The site on this protein kinase domain-containing protein from Clostridiaceae is rich in arginine and lysine, with only scattered nonpolar patches. A binder has to make up for the water it strips from those charged groups while also fitting an uneven surface of strands, loops and helices.

Target sequence: MKNLQDHYEGIPVDLRSCKYLGRGHSGQVYLMPDKKVLKVFNSSHSCKREFDILKSVEGSPHFPKAYEMDKYYMIREYVGGTNVKDYLIRHGLSRSFVIRVIELIDDMKKLGFTKLEMRFPHLFVQEDGSLMLIDPRKSYVQDIPYPKSFLRKLKKMGLLQEFIKILNEERPDMDFGVYSHRVI

Starting binder: MTREEEYEYYRKKAAEGLDDFLQDIQDQFNFQKKFGLSDEQVELYKLIKKYARQMKANLDDMDKFLEAFEKWEEAEERLEIIEEDNEGKYKY

In silico complex, binder last:
């Protein structure tokens, strides 16, 4: 436990006052008493990378604000709302939902994301229907011009064809239908 | 910038990106194995690292680079599917 215990040193909040929210790819996530999120990373490299990505997209309504970091921890905005999987199970796929997905994709492209990594565990539907994405990642190697993970989950839920239909009606320039055979 | 200088710049940037990826995926593996990984997940982490190293080793050989990239992408997709399926099964 030495590595994880060392990573908790210097955190400016009493962890006994925080609620554990869960585990990400590279860290453990807590809700602080002031309703901010504390993330404690296994690696200072991962901490700095995630913080720098969130700072690079600061001002977008689709990503949480990052407030501070030091070596192994970061404090960021809490993202509430309903996880997109639970939202789609309860409400089904609507045209308004597809429009919000389009808005997120447009914003990610404007912000310079070359991989549209939109994983269901990281997507939350807000009260106004807008989407927020936690844990954004940038491509290391090659552009992926369509949201492969997102489309795969829609296909698994039986929603992909309706999504593509509405997308083509709203944005025929975003013809992700040509990629549907690659979605598993 | 000359054509040769431009090529070397982008080659250097790709190598740096792959080094960053290799560090990130190793950190992710080390973190996640503390919470338990299946044999398939462990093997997929090994393959992802292997193919990323092959991409880095072949930055000057497009055919070999693309062969490694396709295998890397396949392994990453399989790991992503497993992680998402397990999260749905193990959420409390």
């Amino acid at each position: 436990m030495k590595n994880l215990q060392d990573h908790y040193e210097g955190i400016p909040v009493d962890l006994r006052s925080c609620k554990y929210l869960g585990r990400g790819h590279s860290g453990q996530v807590y809700l602080m008493p002031d309703k901010k999120v504390l993330k404690v990373f296994n690696s200072s490299h991962s901490c700095k990378r995630e913080f720098d990505i969130l700072k690079s997209v600061e001002g977008s309504p689709h990503f949480p604000k990052a407030y501070e970091m030091d070596k192994y921890y970061m404090i960021r905005e809490y993202v509430g709302g309903t996880n997109v999987k639970d939202y789609l199970i309860r409400h089904g796929l609507s045209r308004s939902f597809v429009i919000r997905v389009i808005e997120l994709i447009d914003d990610m492209k404007k912000l310079g994301f070359t991989k549209l990594e939109m994983r269901f565990p990281h997507l939350f539907v807000q009260e106004d229907g807008s989407l927020m994405l936690i844990d954004p990642r940038k491509s290391y190697v090659q552009d992926i011009p369509y949201p492969k993970s997102f489309l795969r989950k829609l296909k698994k839920m039986g929603l992909l064809q309706e999504f593509i239909k509405i997308l083509n009606e709203e944005r025929p320039d975003m013809d992700f239908g040509v990629y549907s055979h690659r979605v598993i | 910038m000359t054509r040769e200088e431009e090529y070397e710049y982008y080659r250097k940037k790709a190598a740096e990106g792959l080094d960053d990826f290799l560090q990130d995926i190793q950190d992710q593996f080390n973190f996640q194995k503390k919470f338990g990984l299946s044999d398939e997940q462990v093997e997929l982490y090994k393959l992802i690292k292997k193919y990323a190293r092959q991409m880095k080793a072949n930055l000057d050989d497009m055919d070999k680079f693309l062969e490694a990239f396709e295998k890397w992408e396949e392994a990453e997709e399989r790991l992503e599917i497993i992680e998402e399926d397990n999260e749905g099964k193990y959420k409390y």

All structures and binding effects described here are computed, not measured.

The starting design is a 92-residue minibinder. Its helix 1 runs from the target's Tyr140 and Val141, past His45 and Arg49, to the strand and loop segment from Arg23 to Gln28. Acidic residues on its helix 3 face the target's Arg119, Lys148, Arg152 and Lys156. Every mutation is in the binder, and each trial is built on and compared with the reference, the best design up to that point.

Trial 1 combines Gln23→His, Phe31→Trp and Glu84→Phe, and the modelled interface deteriorates sharply. In the reference, binder Gln23 rests on target His45, Phe31 nestles against the target's Arg23 to Gln28 segment and Asn42, and Glu84 bonds to target Ser149 and Arg152. The variant cannot be placed reliably, so its contacts are unknown. An oversized indole and a lost carboxylate are both plausible causes.

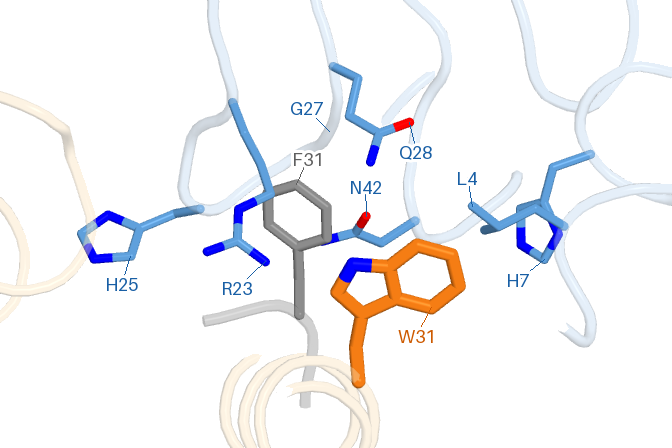
Phe31→Trp near target Arg23, His25 and Asn42, with the old side chain in gray, the new one in orange and target residues in blue. In every panel, a dashed line is a polar contact in that particular model; the discussion ignores those that don't recur across predictions.

Trial 2, with Glu84→Lys and Glu87→Val, is predicted to weaken binding. No dependable binding mode emerges, but lysine would put a positive charge where the binder had a salt bridge to target Arg152. Binder Glu87 lies in a loop without a steady partner, which makes the charge reversal the likelier cause.

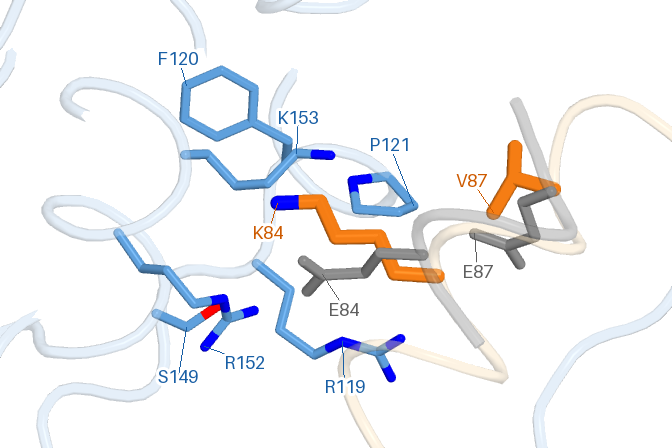
Glu84→Lys and Glu87→Val, overlaid on the reference pose beside target Arg119, Ser149 and Arg152.

Trial 3 introduces Gln32→Ala, Glu83→Ser and Glu84→Asp, giving a much poorer predicted binder whose placement is uncertain. Alanine cannot reproduce the hydrogen bonds from binder Gln32 to target Arg23 and the backbone of Gly24 and His25. Serine gives up a salt bridge to target Arg119, while aspartate keeps its charge on a shorter arm. Their separate effects are unresolved.

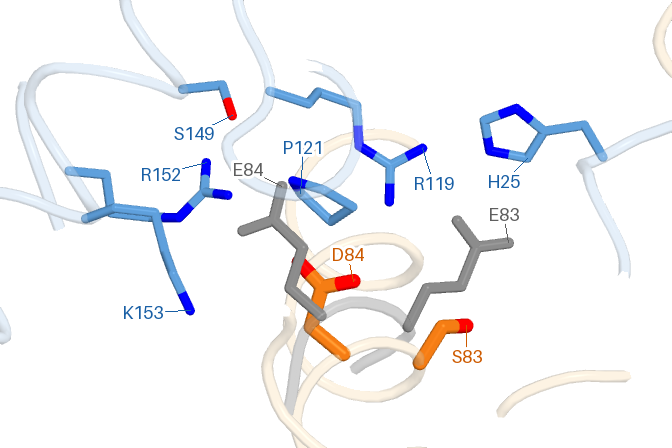
Glu84→Asp and Glu83→Ser, overlaid on the reference pose near target Arg119, Ser149 and Arg152.

In trial 4, Gln28→Ser and Phe35→Tyr are expected to reduce affinity. These helix 1 positions originally lie against target His25 and Arg23, respectively. Serine may be too short to reach, and the tyrosine hydroxyl may lack a partner, though the modelled complex is too uncertain to confirm either idea.

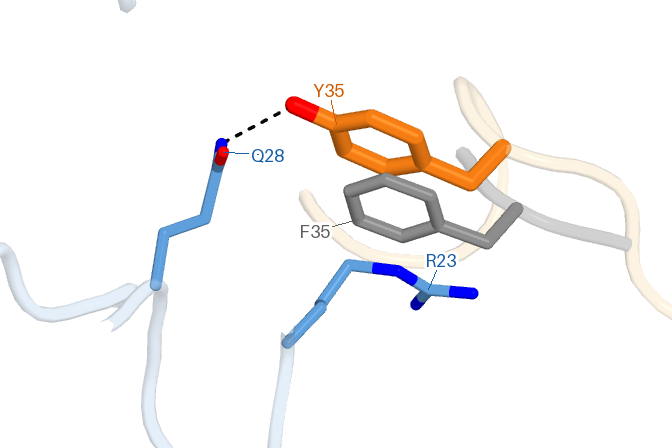
Phe35→Tyr beside target Arg23 and Gln28.

Trial 5 makes Phe21→Met, Phe31→Leu and Glu73→Leu, and the variant is predicted to bind far more weakly. It has no well-defined pose. The binder loses one ring that lay against target Tyr140 and another that covered the target's His25 loop, whereas Glu73 only grazed target Ile144 and Lys148. Lost aromatic packing is a reasonable suspect.

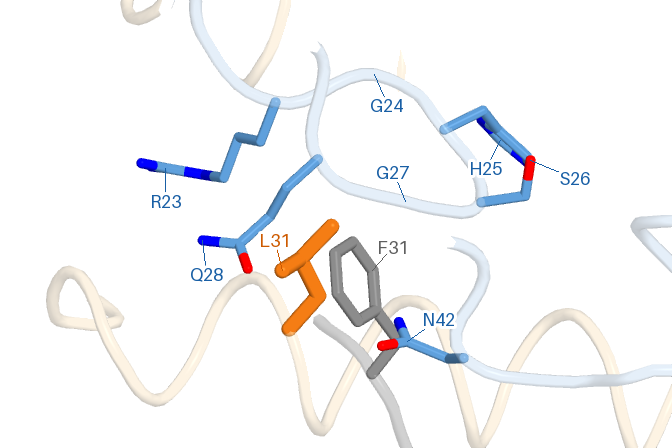
Phe31→Leu against target Arg23 to Gln28 and Asn42.

Trial 6 pairs Gln28→Asn with Phe31→Leu and is predicted to weaken binding greatly, again leaving the binder's position unsettled. Both mutations shrink side chains that meet target His25. Leucine stays hydrophobic, but its branched shape may be a poor substitute for a flat ring against this loop.

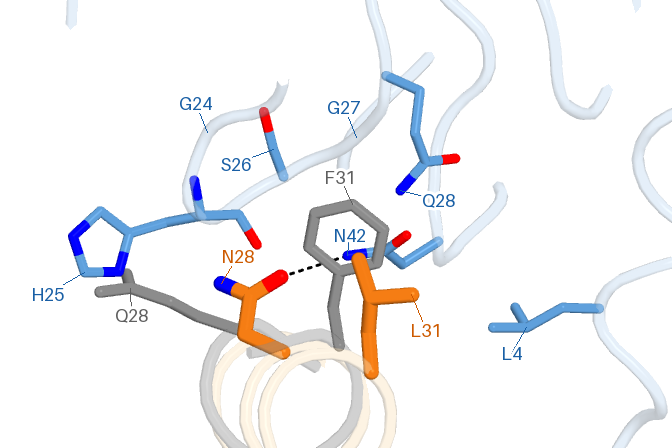
Phe31→Leu and Gln28→Asn near target His25, Ser26 and Asn42.

With Leu18→Asp, Phe31→Met and Glu77→Asp in trial 7, the modelled interface deteriorates severely. Only the old contacts offer a guide, since the new pose is unreliable. A charge replaces the leucine that touched target Val141, a flexible chain replaces the binder's Phe31 ring, and the acid paired with target Lys148 is shortened. Any of these could contribute.

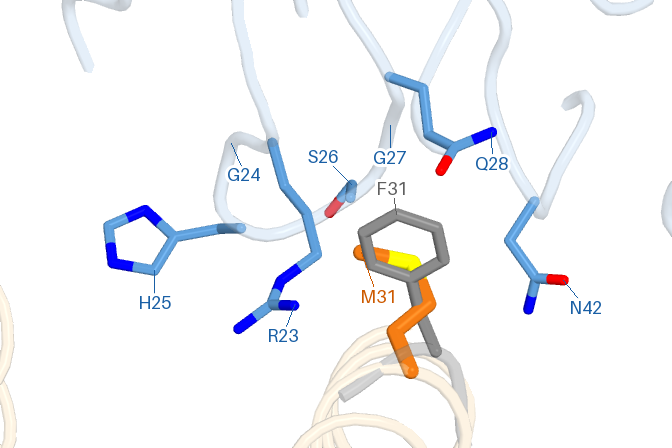
Phe31→Met, overlaid on the reference pose by target Arg23 to Gln28 and Asn42.

Trial 8 combines Gln28→Glu, Glu87→Asp and Lys89→Leu, and the modelled interface improves. Binder Glu28 keeps the contact with target His25. In the binder's tail, Asp87 has no steady partner, Leu89 brushes target Arg23 and Gly24, and Tyr92 now settles on target Leu21 and Gly22. Binder Asp20 loses its salt bridge to target Arg49. Adding an acid and removing a lysine may suit this basic surface, and all three mutations enter the reference.

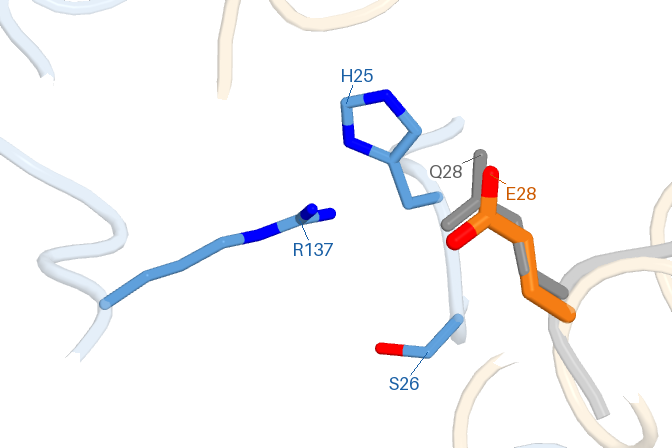
Gln28→Glu with target His25, Ser26 and Arg137.

Trial 9 applies Glu28→Gln, Phe31→Tyr and Phe35→Gly, which are expected to reduce affinity substantially. No trustworthy pose results. The first mutation withdraws the newly added charge, and the second brings a hydroxyl to the closely packed site by target His25. Glycine removes the ring lying on target Arg23 and may also loosen helix 1.

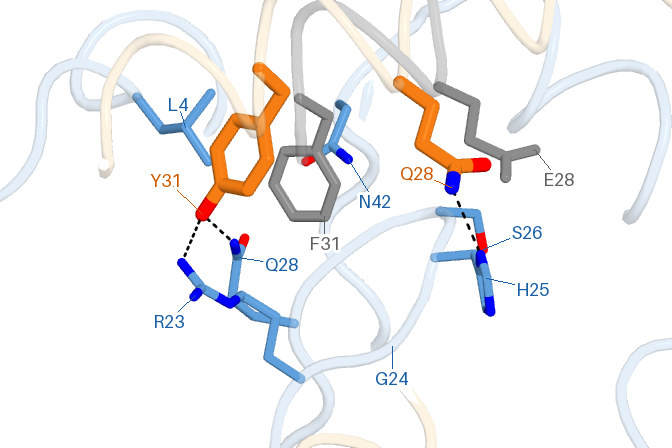
Phe31→Tyr and Glu28→Gln near target Arg23, His25 and Asn42.

Trial 10, with Asp24→Glu, Glu80→Gln and Glu84→Asp, is predicted to strengthen binding. On helix 1, the longer Glu24 drops a hydrogen bond to target His45 but keeps target Arg49 and Tyr140 and adds a salt bridge to Arg137. On helix 3, Gln80 surrenders salt bridges to target Arg119 and Arg152, while Asp84 pairs with both and still bonds to Ser149. Binder Tyr9 also gains a hydrogen bond to target Asp143.

Better placement of charge may explain the gain. Asp84 also appeared in trial 3, so that setback did not rule it out in other combinations. All three mutations are carried forward.

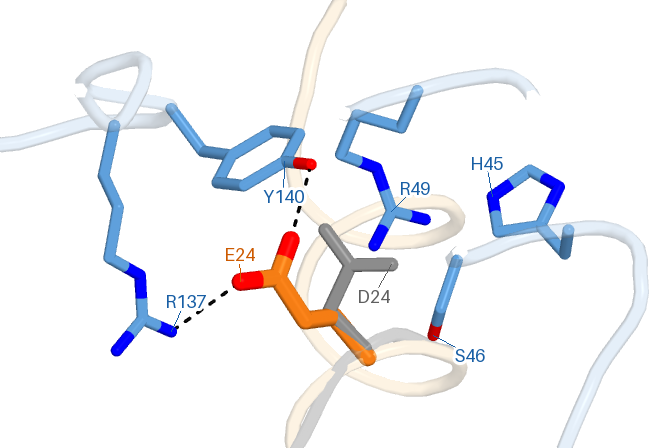
Asp24→Glu among target His45, Arg49, Arg137 and Tyr140.

Trial 11 introduces Tyr10→His, Lys13→Ser and Glu83→Gln, producing a poorer predicted binder. Early in helix 1, His10 only skims target Val141 and Gln142, where tyrosine had packed, and Ser13 cannot keep the salt bridge to target Asp143. Binder Tyr9 loses its hydrogen bond to that aspartate too. Binder Gln83 trades a salt bridge with target Arg119 for a hydrogen bond. A looser hold around target Asp143 is a plausible explanation.

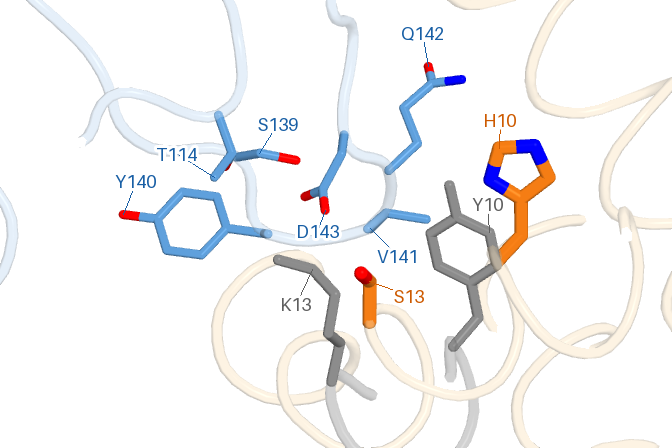
Lys13→Ser and Tyr10→His facing target Val141, Gln142 and Asp143.

The trial 12 variant carries Lys13→Leu, Trp72→His and Asp84→Gln and is predicted to bind much more weakly. Binder Leu13 touches target Asp143 without balancing its charge, and the smaller His72 keeps target Val141 but loses Gln142. Binder Gln84 still reaches target Ser149 but forms neither arginine salt bridge. Losing charge pairs on both helices probably outweighs the restored bridge from binder Asp20 to target Arg49.

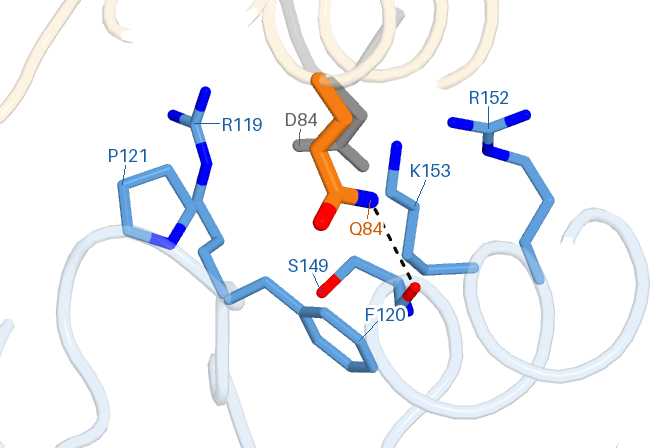
Asp84→Gln near target Arg119, Ser149 and Arg152.

In trial 13, Gln54→Glu and Glu83→Ile are expected to enhance affinity. Position 54, on helix 2, makes no steady target contact before or after. Binder Ile83 gives up a hydrogen bond to target His25 and a salt bridge to Arg119, and that arginine now bonds to the backbone of binder Leu89 and Tyr90. Removing the acid may free the arginine to hold the tail, although a longer-range contribution from Glu54 cannot be excluded. Both mutations join the reference.

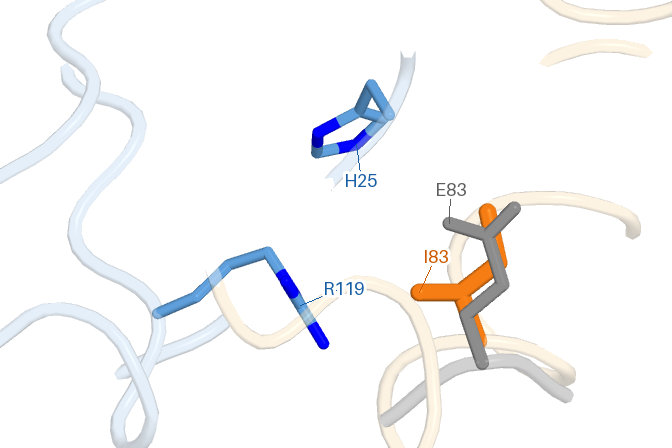
Glu83→Ile beside target His25 and Arg119.

Trial 14 pairs Asp20→Asn with Gln41→Met and leaves predicted binding essentially unchanged. Binder Asn20 lies against target Tyr140 as the aspartate did, and position 41 on helix 2 has no steady target partner. The charge at position 20 appears dispensable here. The reference stays as it is.

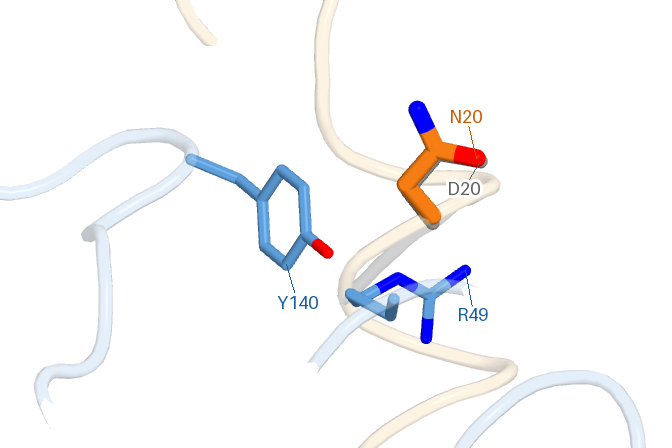
Asp20→Asn with target Arg49 and Tyr140.

Trial 15 makes Phe21→His and Glu77→Asp, and expected affinity is about the same. Binder His21 contacts target Tyr140 and now Val141, while Asp77 keeps target Lys148 and adds a salt bridge to Arg152. Binder Glu24, however, loses its bridge to target Arg49 and its hydrogen bond to Tyr140. The gains and losses may cancel, and neither mutation is kept.

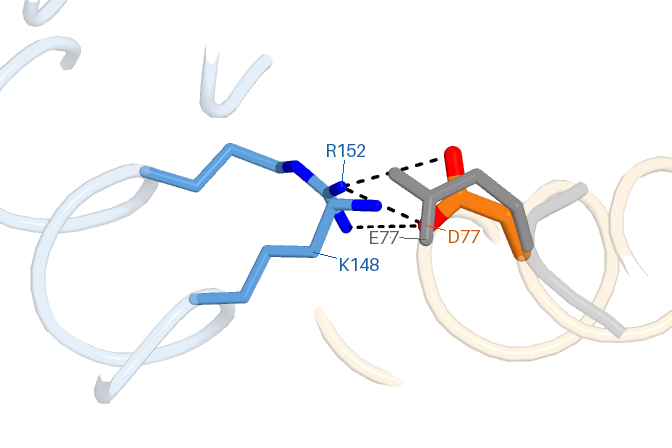
Glu77→Asp with target Lys148 and Arg152.

Trial 16 combines Asp20→Asn, Glu77→Asp and Asp85→Asn, and the modelled interface deteriorates markedly. Binder Asp77 still pairs with target Lys148, but Asn85 loses the salt bridge to target Lys156. The binder shifts, and helix 1 loses contacts with target Tyr140, Val141 and Asp143. Because the first two mutations were tolerated in trials 14 and 15, suspicion falls on Asp85→Asn, or on the joint cost of removing two acids.

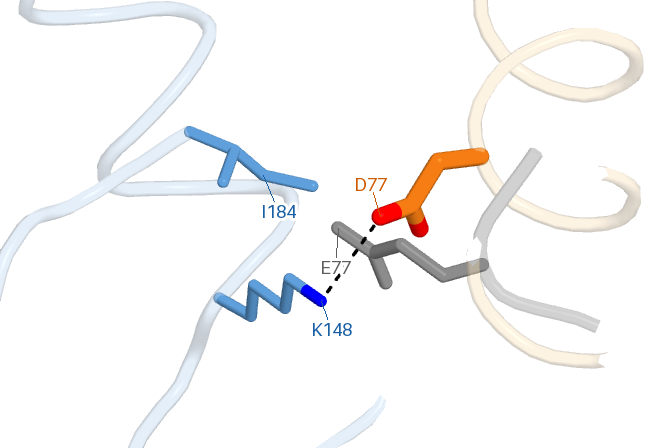
Glu77→Asp near target Lys148 and Ile184.

Trial 17, with Phe35→Pro, Ile83→Glu and Asp87→Glu, is predicted to weaken binding. Binder Pro35 retains target Arg23 but loses Met1 and Gln28. It may also distort helix 1, where Gln32 loses its hydrogen bond to target Arg23. Binder Glu83 regains the bridge to target Arg119. In the tail, Asp87 pairs with target Lys85 and Lys153 in the current reference, whereas Glu87 holds only Lys153. These mutations are set aside.

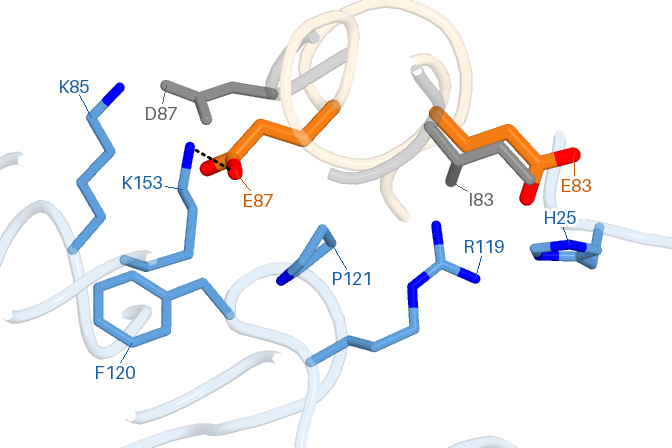
Asp87→Glu and Ile83→Glu near target Lys85, Arg119 and Lys153.

The best design overall is that of trial 13, a far better predicted binder than the start, with a confidently modelled interface. It carries Asp24→Glu, Gln28→Glu, Gln54→Glu, Glu80→Gln, Glu83→Ile, Glu84→Asp, Glu87→Asp and Lys89→Leu.

Final binder: MTREEEYEYYRKKAAEGLDDFLQEIQDEFNFQKKFGLSDEQVELYKLIKKYAREMKANLDDMDKFLEAFEKWEEAEERLQIIIDDNDGLYKY

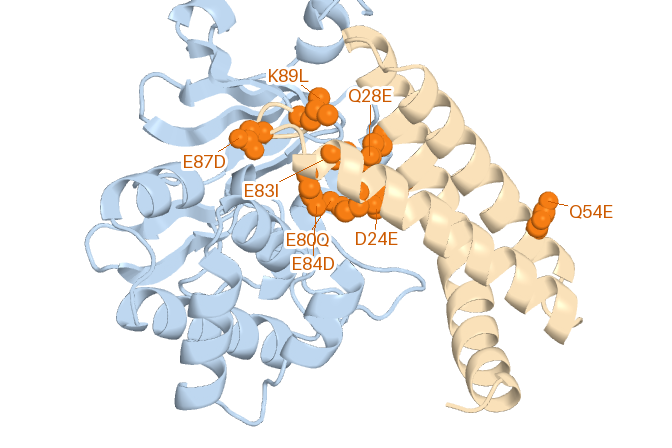
The final complex, with the target in pale blue, the binder in pale orange and side chains that differ from the start as orange spheres.

For this target, the predictions favor well-placed acids around a few aromatic contacts, though no mutation was tested alone. On helix 1, they favor phenylalanines at 31 and 35 and a hydrogen-bonding Gln32 against the target's Arg23 to Gln28 segment. Binder Glu24, Asp27 and Glu28 engage the target's Arg49 and Arg137 patch, while binder Tyr9 and Lys13 hold target Asp143. Nonpolar or aromatic side chains at binder positions 10, 18, 21, 69 and 72 cover the target's Tyr140 and Val141.

Along helix 3 and beyond, the favored pattern has acids at 77, 84, 85 and 87, facing target Lys148, Arg119, Lys156 and the Lys85 and Lys153 pair, respectively. Binder positions 80 and 83 can be neutral, with the tail backbone bonding to target Arg119 and binder Tyr92 resting on target Leu21, Val29 and Ile134. The predictions argue against combinations that replace binder Phe31, put glycine or proline at 35, or remove the charge at 13, 84 or 85.